# Minibinder substitutions against the aspartate carbamoyltransferase regulatory chain

The target is the regulatory chain of aspartate carbamoyltransferase from Pyrococcus furiosus.

Target sequence: MAELKVSAIKEGTVIDHIPAGKGLKVIQILGLGELKNGGAVLLAMNVPSKKLGRKDIVKVEGKFLSEEEVNKIALVAPTATVNIIREYKVVEKFKVEIPDVIEGILKCGNPNCITHYEYVTPKFYVISKEPLKVRCHYCERTMEEEEILANL

Starting minibinder: GDDDEEIQNILYLVLLVFHREFSEEGKDNPEVLEKEQEFYLELDDILDDDDFDEEDIQEFKEVFEEYYDFFEEKGILSDEVKEKFEEVLEFFN

In silico complex, binder last:
């Protein structure tokens, strides 16, 4: 058994079961590289997982996720489990789910889309979860996983 | 089969109970709490198996005994927690 050394957190969030290699993207979409006065952010990469074979884990001290942040994680890491920590204890645990409609968290990849030039909230319909595909409400552009991840 | 899934669900409950008990027992010792969360995550990962079977049950038992032994060695467990652990060991037999 490989030795795993990931520090405990007292308050915050543990995002487990992230597909191996996606942990840095999760940190990026949560804006954690710019956390100036927050607690520690911990990343374990490429560790053993019974279900995934290999996984990444992100632990964030002092941060609890909004619904928008959970939806961003679902698009990057649909297998992820969110653990809410209080007093070192898991007080809530849930798996992320890709919503049917995505608002406000994804930019349209069409540079001519009205959402880049007007004060309207980008809106997408999920047309497939595996493979991941969405369609823009305004310009009807279909975006696949690589383009989706580039525009979160 | 069906019996394995029922055992899996029981072990999830056992893990949660002991996680909360061990976290409370070790709350004043950061090194103990660090190790406790490592054990919790390892045990939770064993249980999160779509094809949960007897091999997983045995692996859970082995890691769970290490988890308990760690806390017992620290000498911080209440008699109530020790008694609960003995009941769980009887379940495995």
């Amino acid at each position: 058994m490989a030795e795993l050394k990931v520090s405990a957190i007292k308050e915050g969030t543990v995002i487990d079961h992230i597909p191996a290699g996606k942990g840095l993207k999760v940190i990026q979409i949560l804006g954690l590289g710019e956390l100036k006065n927050g607690g520690a952010v911990l990343l374990a990469m490429n560790v053993p997982s019974k279900k995934l074979g290999r996984k990444d884990i992100v632990k964030v001290e002092g941060k609890f996720l909004s619904e928008e942040e959970v939806n961003k994680i679902a698009l990057v890491a649909p297998t992820a489990t969110v653990n809410i920590i209080r007093e070192y204890k898991v007080v809530e645990k849930f798996k992320v789910e890709i919503p049917d409609v995505i608002e406000g968290i994804l930019k349209c990849g069409n540079p001519n889309c009205i959402t880049h030039y007007e004060y309207v909230t980008p809106k997408f319909y999920v047309i497939s979860k595996e493979p991941l595909k969405v369609r823009c409400h305004y310009c009807e552009r279909t975006m696949e996983e690589e383009e989706i991840l580039a525009n979160l | 089969g069906d019996d394995d899934e029922e055992i899996q669900n029981i072990l999830y409950l056992v893990l949660l109970v002991f996680h909360r008990e061990f976290s409370e027992e070790g709350k004043d010792n950061p090194e103990v709490l660090e190790k406790e969360q490592e054990f919790y995550l390892e045990l939770d990962d064993i249980l999160d198996d779509d094809d949960f079977d007897e091999e997983d049950i045995q692996e859970f038992k082995e890691v769970f005994e290490e988890y308990y032994d760690f806390f017992e060695e620290k000498g911080i467990l209440s008699d109530e927690v020790k008694e609960k652990f003995e009941e769980v060991l009887e379940f495995f037999n």

All structures and binding outcomes here are computed predictions, and none has been measured.

## E24W

E24, in the binder's first helix, forms a salt bridge with K89 on a target strand. Swapped into the starting design, E24W is not predicted to alter binding, so the start remains the parent. The tryptophan only grazes K89, suggesting that this bridge is dispensable here.

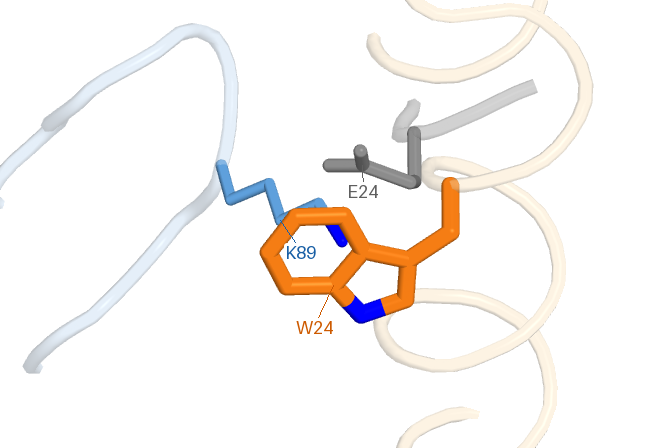
E24W beside target K89, with the old side chain gray, the new one orange and target residues blue. These views use one predicted model apiece and draw its polar contacts as dashes; the text goes by what most predictions agree on, which may be fewer bonds.

## D48E

D48, in the binder's second helix, packs against and hydrogen-bonds to target H17 and pairs with target K95. The predicted effect of D48E on affinity is beneficial, and this candidate becomes the parent. The longer glutamate loses the hydrogen bond but packs against target H17 and K51 and bridges both K93 and K95. Binder D49 also gains contact with target K50. The added reach may suit this lysine cluster.

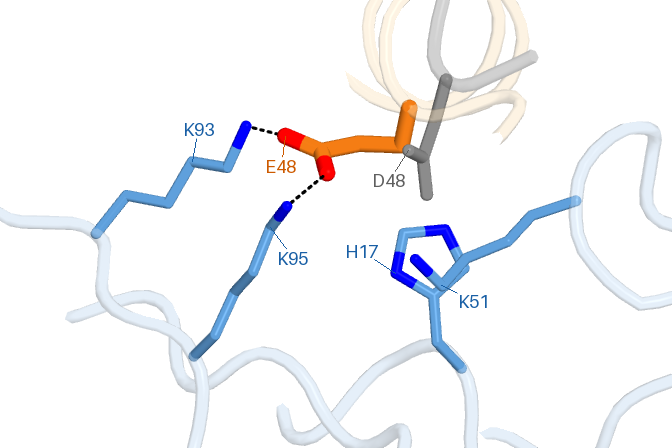
D48E with target H17, K51, K93 and K95.

## D49S

Binder D49 sits in the loop after the second helix, against target K50. Relative to the parent, D49S leaves the modelled association unchanged and is not kept. Serine makes the same contact, so a negative charge seems unnecessary here.

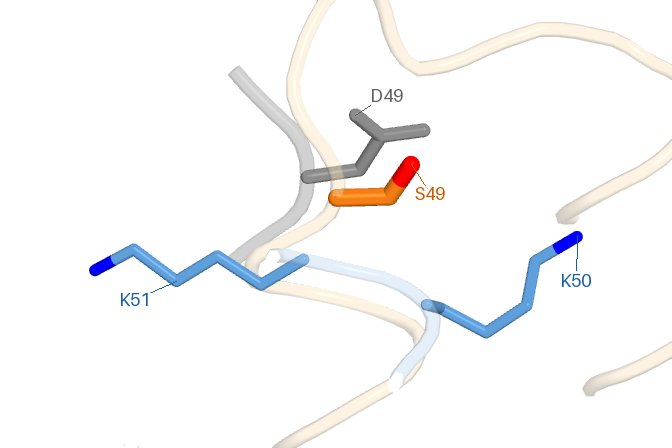
D49S with target K50 and K51.

## Q37D and D56E

Q37, in the binder's second helix, packs against target A8 and hydrogen-bonds to the backbone of I9 and Y88. Binder D56, in the third helix, pairs with target K50. Predicted affinity after Q37D and D56E is sharply reduced, and no reliable binding arrangement emerges. Aspartate is shorter than glutamine and lacks its amide donor, which could break the backbone bonds, but neither substitution is tested alone.

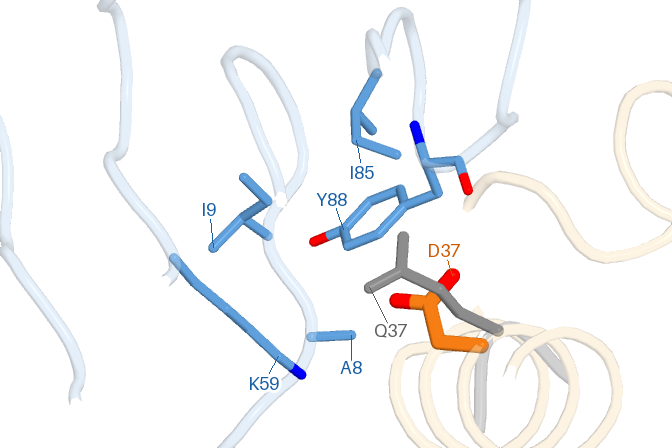
Q37D laid onto the parent's pose, near target A8, I9, K59 and Y88.

## D45S

D45, in the binder's second helix, hydrogen-bonds to target H17, S49 and the K50 backbone, and forms a salt bridge with K55. Introduced into the parent, D45S produces a large predicted loss in binding. The candidate cannot be placed on the target with confidence. A small, neutral hydroxyl probably cannot sustain the network that the carboxylate holds together.

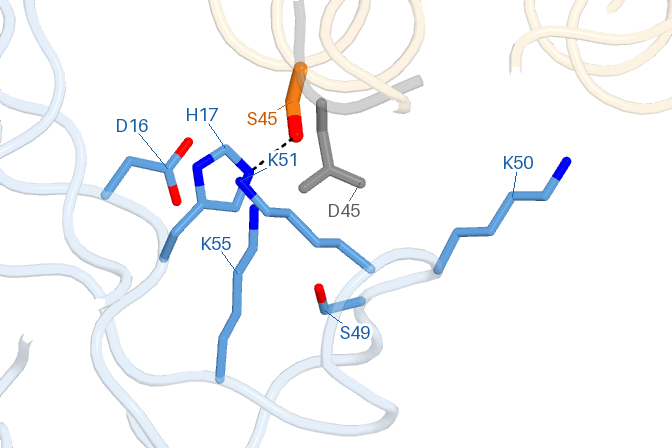
D45S with target H17, S49, K50 and K55.

## E42N and D45E

Binder E42, also in the second helix, has no lasting target contact, while D45 ties together target H17, S49, K50 and K55. Swapped into the parent, E42N and D45E are predicted to impair binding. N42 hydrogen-bonds to the backbone of target A2. E45 keeps the links to H17, K50 and K55, but loses S49 and approaches the target's negative D16, while binder E48 loses its bridge to K95. Glutamate may be too long here, although E42N could contribute.

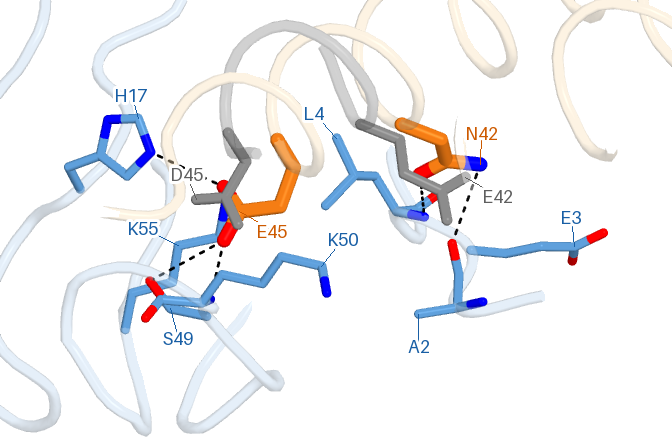
D45E and E42N with target A2, H17, S49, K50 and K55.

## D45Q

This substitution puts a neutral amide in place of the binder carboxylate that pairs with target K55. The expected effect of D45Q on affinity is strongly detrimental, and the binder's placement becomes uncertain. Both neutral replacements fare much worse than the parent, while the glutamate candidate still docks, suggesting that charge matters most and length second.

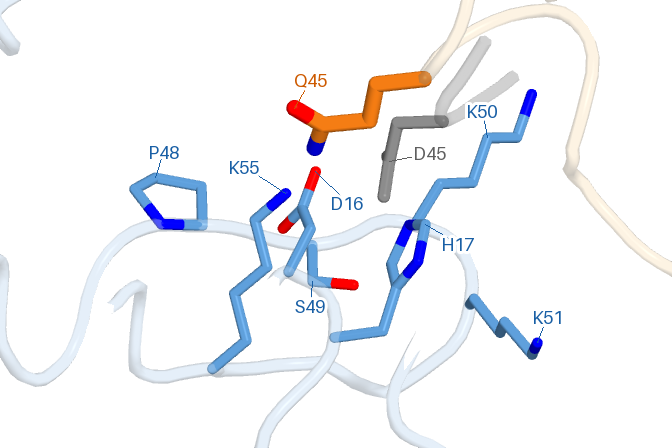
D45Q with target H17, S49, K50 and K55.

## E48G

Binder E48 packs against target H17 and K51 and bridges K93 and K95. Relative to the parent, E48G does not alter the predicted association, and E48 stays. Glycine hardly reaches K51, and binder D49 loses its contact with target K50. The bridges therefore seem optional, and cannot fully explain glutamate's earlier advantage over aspartate.

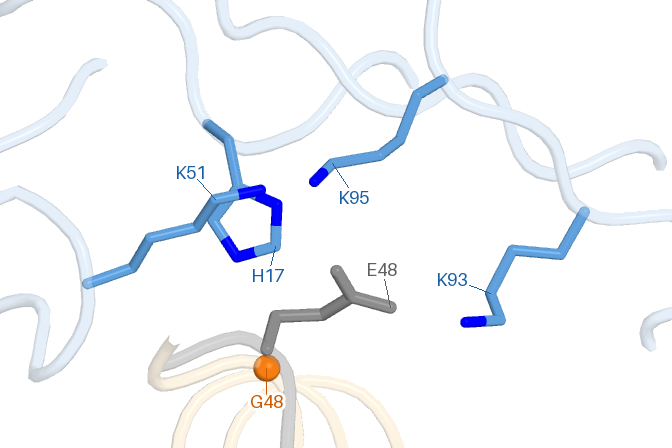
E48G with target H17, K51, K93 and K95.

## E48K

This candidate reverses the charge on binder E48, the partner of target K93 and K95. Modelled affinity after E48K is reduced. The lysine still packs against target H17 but brings a positive charge close to K93, and binder E34 gains contact with target S7. Since glycine is tolerated, repulsion is a likelier cause than the missing bridges.

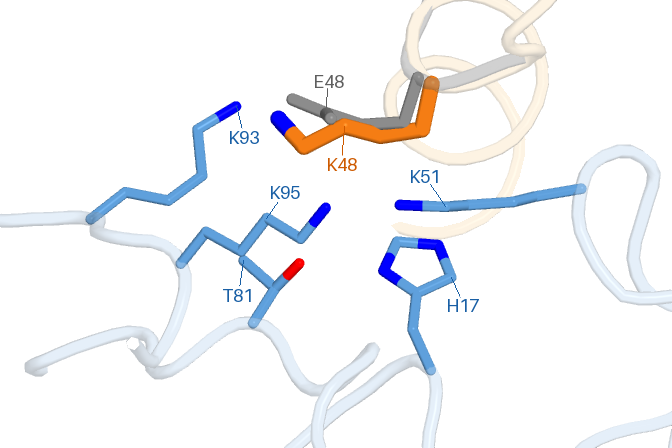
E48K with target H17, K51, K93 and K95.

## E34D

E34, in the binder's second helix, rests against A8 in a loop near the target's N-terminus. Introduced into the parent, E34D produces a large predicted gain in binding and is carried forward. Aspartate packs against target S7 and hydrogen-bonds to the A8 backbone. The shorter side chain probably positions its carboxylate to accept that bond with less flexibility to give up.

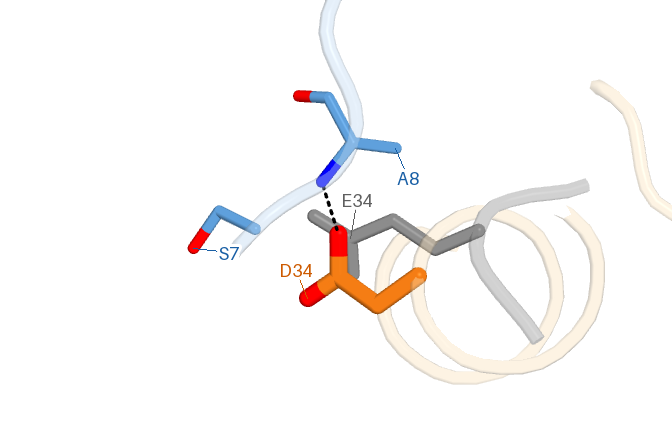
E34D with target S7 and A8.

## L16M and D49V

L16, in the binder's first helix, has no consistent target contact, and binder D49 lies against target K50. Swapped in together, L16M and D49V boost predicted binding, giving a new parent. M16 reaches target V90, and V49 keeps the K50 contact. Binder Y12 and R20 now pack against target K93 and K89 respectively, while binder D50 and D56 lose their bridges to target K51 and K50. Added nonpolar packing may outweigh those losses, but neither substitution can be credited alone.

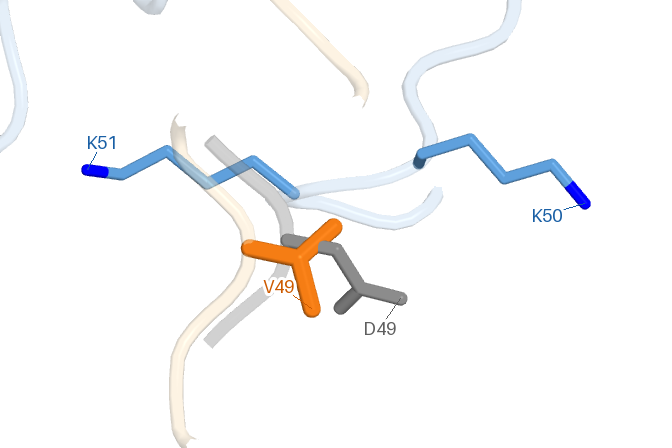
D49V with target K50 and K51.

## E24S

Binder E24 still pairs with target K89 in this parent. The computed effect of E24S on affinity is detrimental. Serine makes no stable contact, and binder M16 and R20 lose their packing against target V90 and K89. Tryptophan was tolerated without the bridge, so side-chain size or support for this newer packing may matter more than charge, though the parents differ.

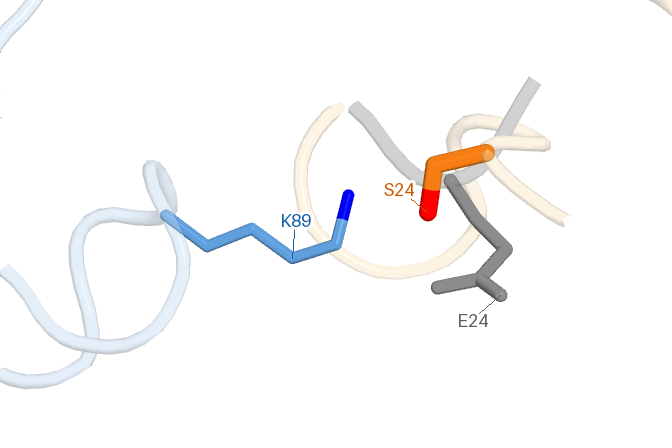
E24S beside target K89.

## S78N

S78 lies in a binder loop away from the target. Relative to the parent, S78N weakens the predicted association. Asparagine makes no target contact either, while binder I46 gains target K50 and binder R20 loses target K89. Any effect is presumably indirect, and the contacts do not settle its cause.

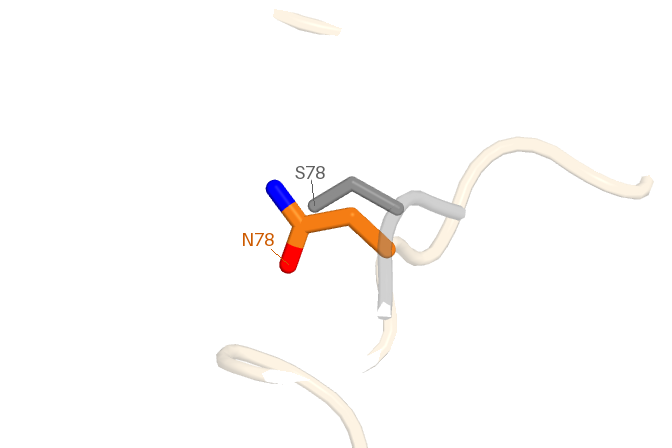
S78N, with no target residue close enough to draw.

## E59D

E59, in the binder's third helix, packs against target K50 and forms a salt bridge with it. Expected affinity after E59D is unchanged, so the parent stands. Aspartate gives up the packing but keeps the bridge, suggesting that the flexible lysine accommodates either acid.

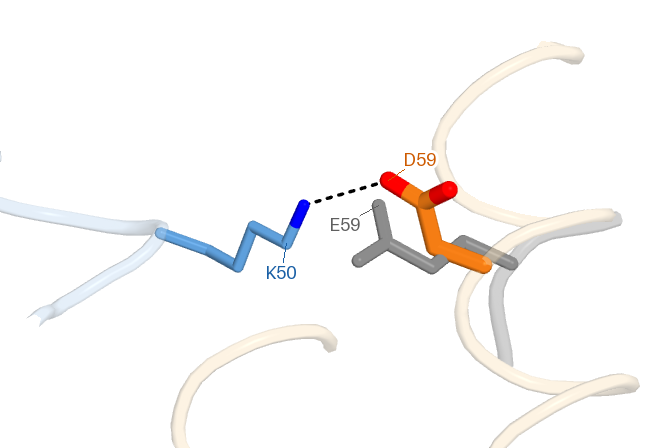
E59D beside target K50.

## R20K and Q37A

Binder R20, in the first helix, leans on target K89. Binder Q37 packs against target A8 and, in this parent, hydrogen-bonds to the I9 backbone and K59. Introduced together, R20K and Q37A produce a predicted loss in binding. K20 keeps the K89 contact, but A37 retains only A8, and binder L41 loses target V14. New hydrogen bonds from binder S23 to the target Y88 backbone and binder Y40 to target N83 apparently do not compensate. Losing the glutamine is a plausible cause, though it is not isolated.

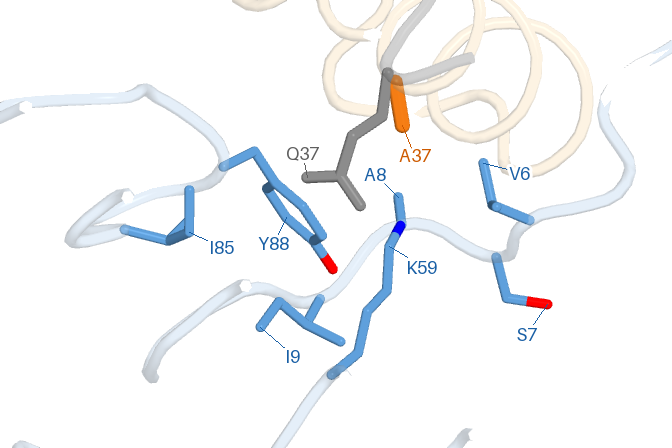
Q37A with target A8, I9, K59 and Y88.

## E21D and D28N

Neither E21, in the binder's first helix, nor D28, in the following loop, holds a contact with the target. Swapped into the parent, E21D and D28N impair modelled binding. The replacements make no lasting contacts either, so the interface offers no explanation.

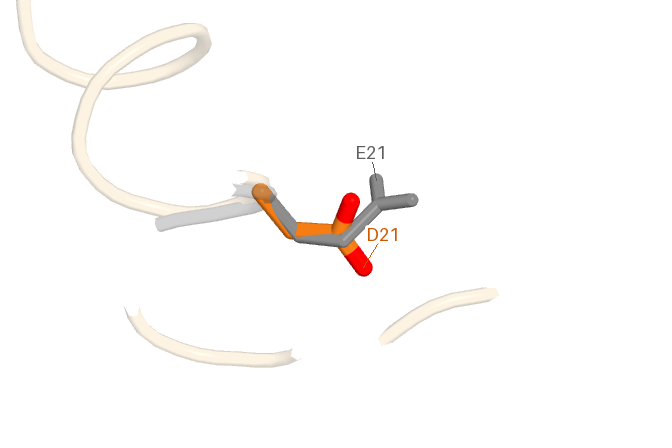
E21D, with no target residue close enough to draw.

## L41R

L41, in the binder's second helix, packs against V14 on a target strand. The predicted effect of L41R on affinity is strongly detrimental. Arginine still touches V14, forms a salt bridge with target D16 and hydrogen-bonds to N83, while binder Q37 trades its bond to target K59 for one to the Y88 backbone. Fitting a long, charged group into a nonpolar contact near K59 probably costs more than the new bonds return.

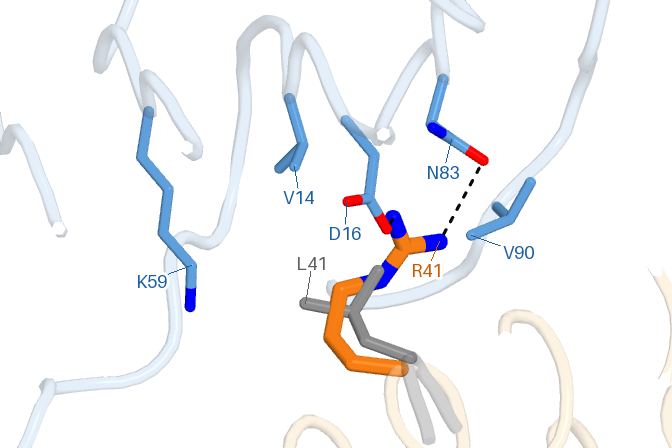
L41R with target V14, D16, K59 and N83.

## Y40F and E59N

Binder Y40, in the second helix, packs against target V90, and binder E59 pairs with target K50. Relative to the parent, Y40F and E59N greatly weaken the predicted association. F40 has no steady contact, and N59 touches K50 without a salt bridge. Either the missing hydroxyl or the missing charge could be responsible, or both.

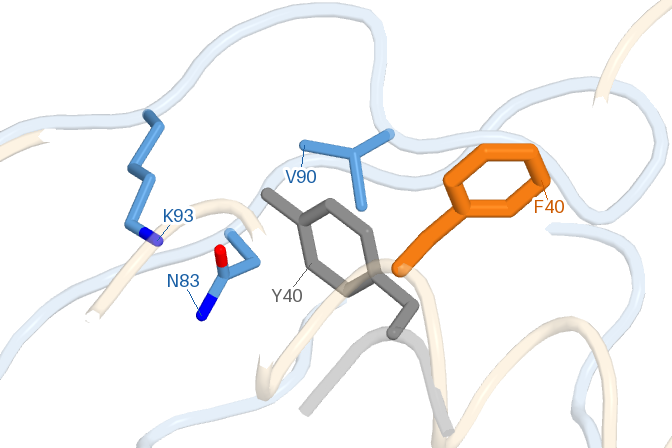
Y40F with target N83, V90 and K93.

## What the target wants from a binder

The best design carries L16M, E34D, D48E and D49V, and is predicted to bind far better than the start, with a confidently modelled interface.

Final sequence: GDDDEEIQNILYLVLMVFHREFSEEGKDNPEVLDKEQEFYLELDDILEVDDFDEEDIQEFKEVFEEYYDFFEEKGILSDEVKEKFEEVLEFFN

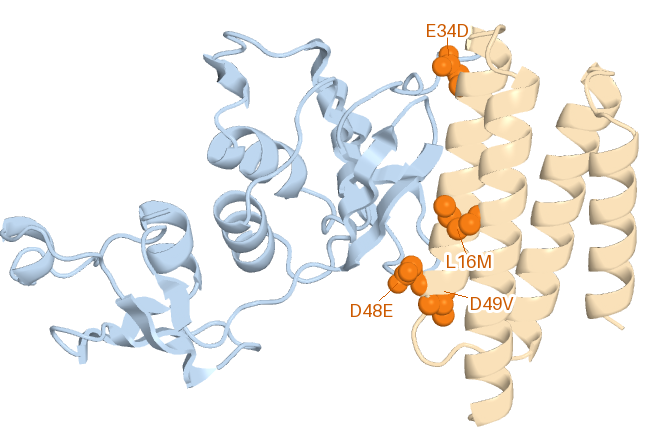
The final complex, with the target pale blue, the binder pale orange and side chains that differ from the start as orange spheres.

The predictions favor an interface built on the binder's second helix. They favor aspartate at 34 against the target's S7–A8 loop, leucine at 41 against target V14, and aspartate at 45 among target H17, S49, K50 and K55. Paired substitutions give weaker support for glutamine at 37, tyrosine at 40 and an acid of either length at 59.

The first helix covers target K89 and V90, with binder H19 bonding to the V90 backbone, although H19 is never varied. Binder M16 and V49 are favored as a pair. Glutamate suits binder positions 24 and 48, yet each tolerates the loss of its salt bridges in one candidate.

The predictions argue against a neutral residue at 45, serine at 24, and positive charge at 41 or 48 on this lysine-rich surface. Extra polar contacts do not guarantee a predicted gain, and even substitutions away from the interface can lower modelled affinity.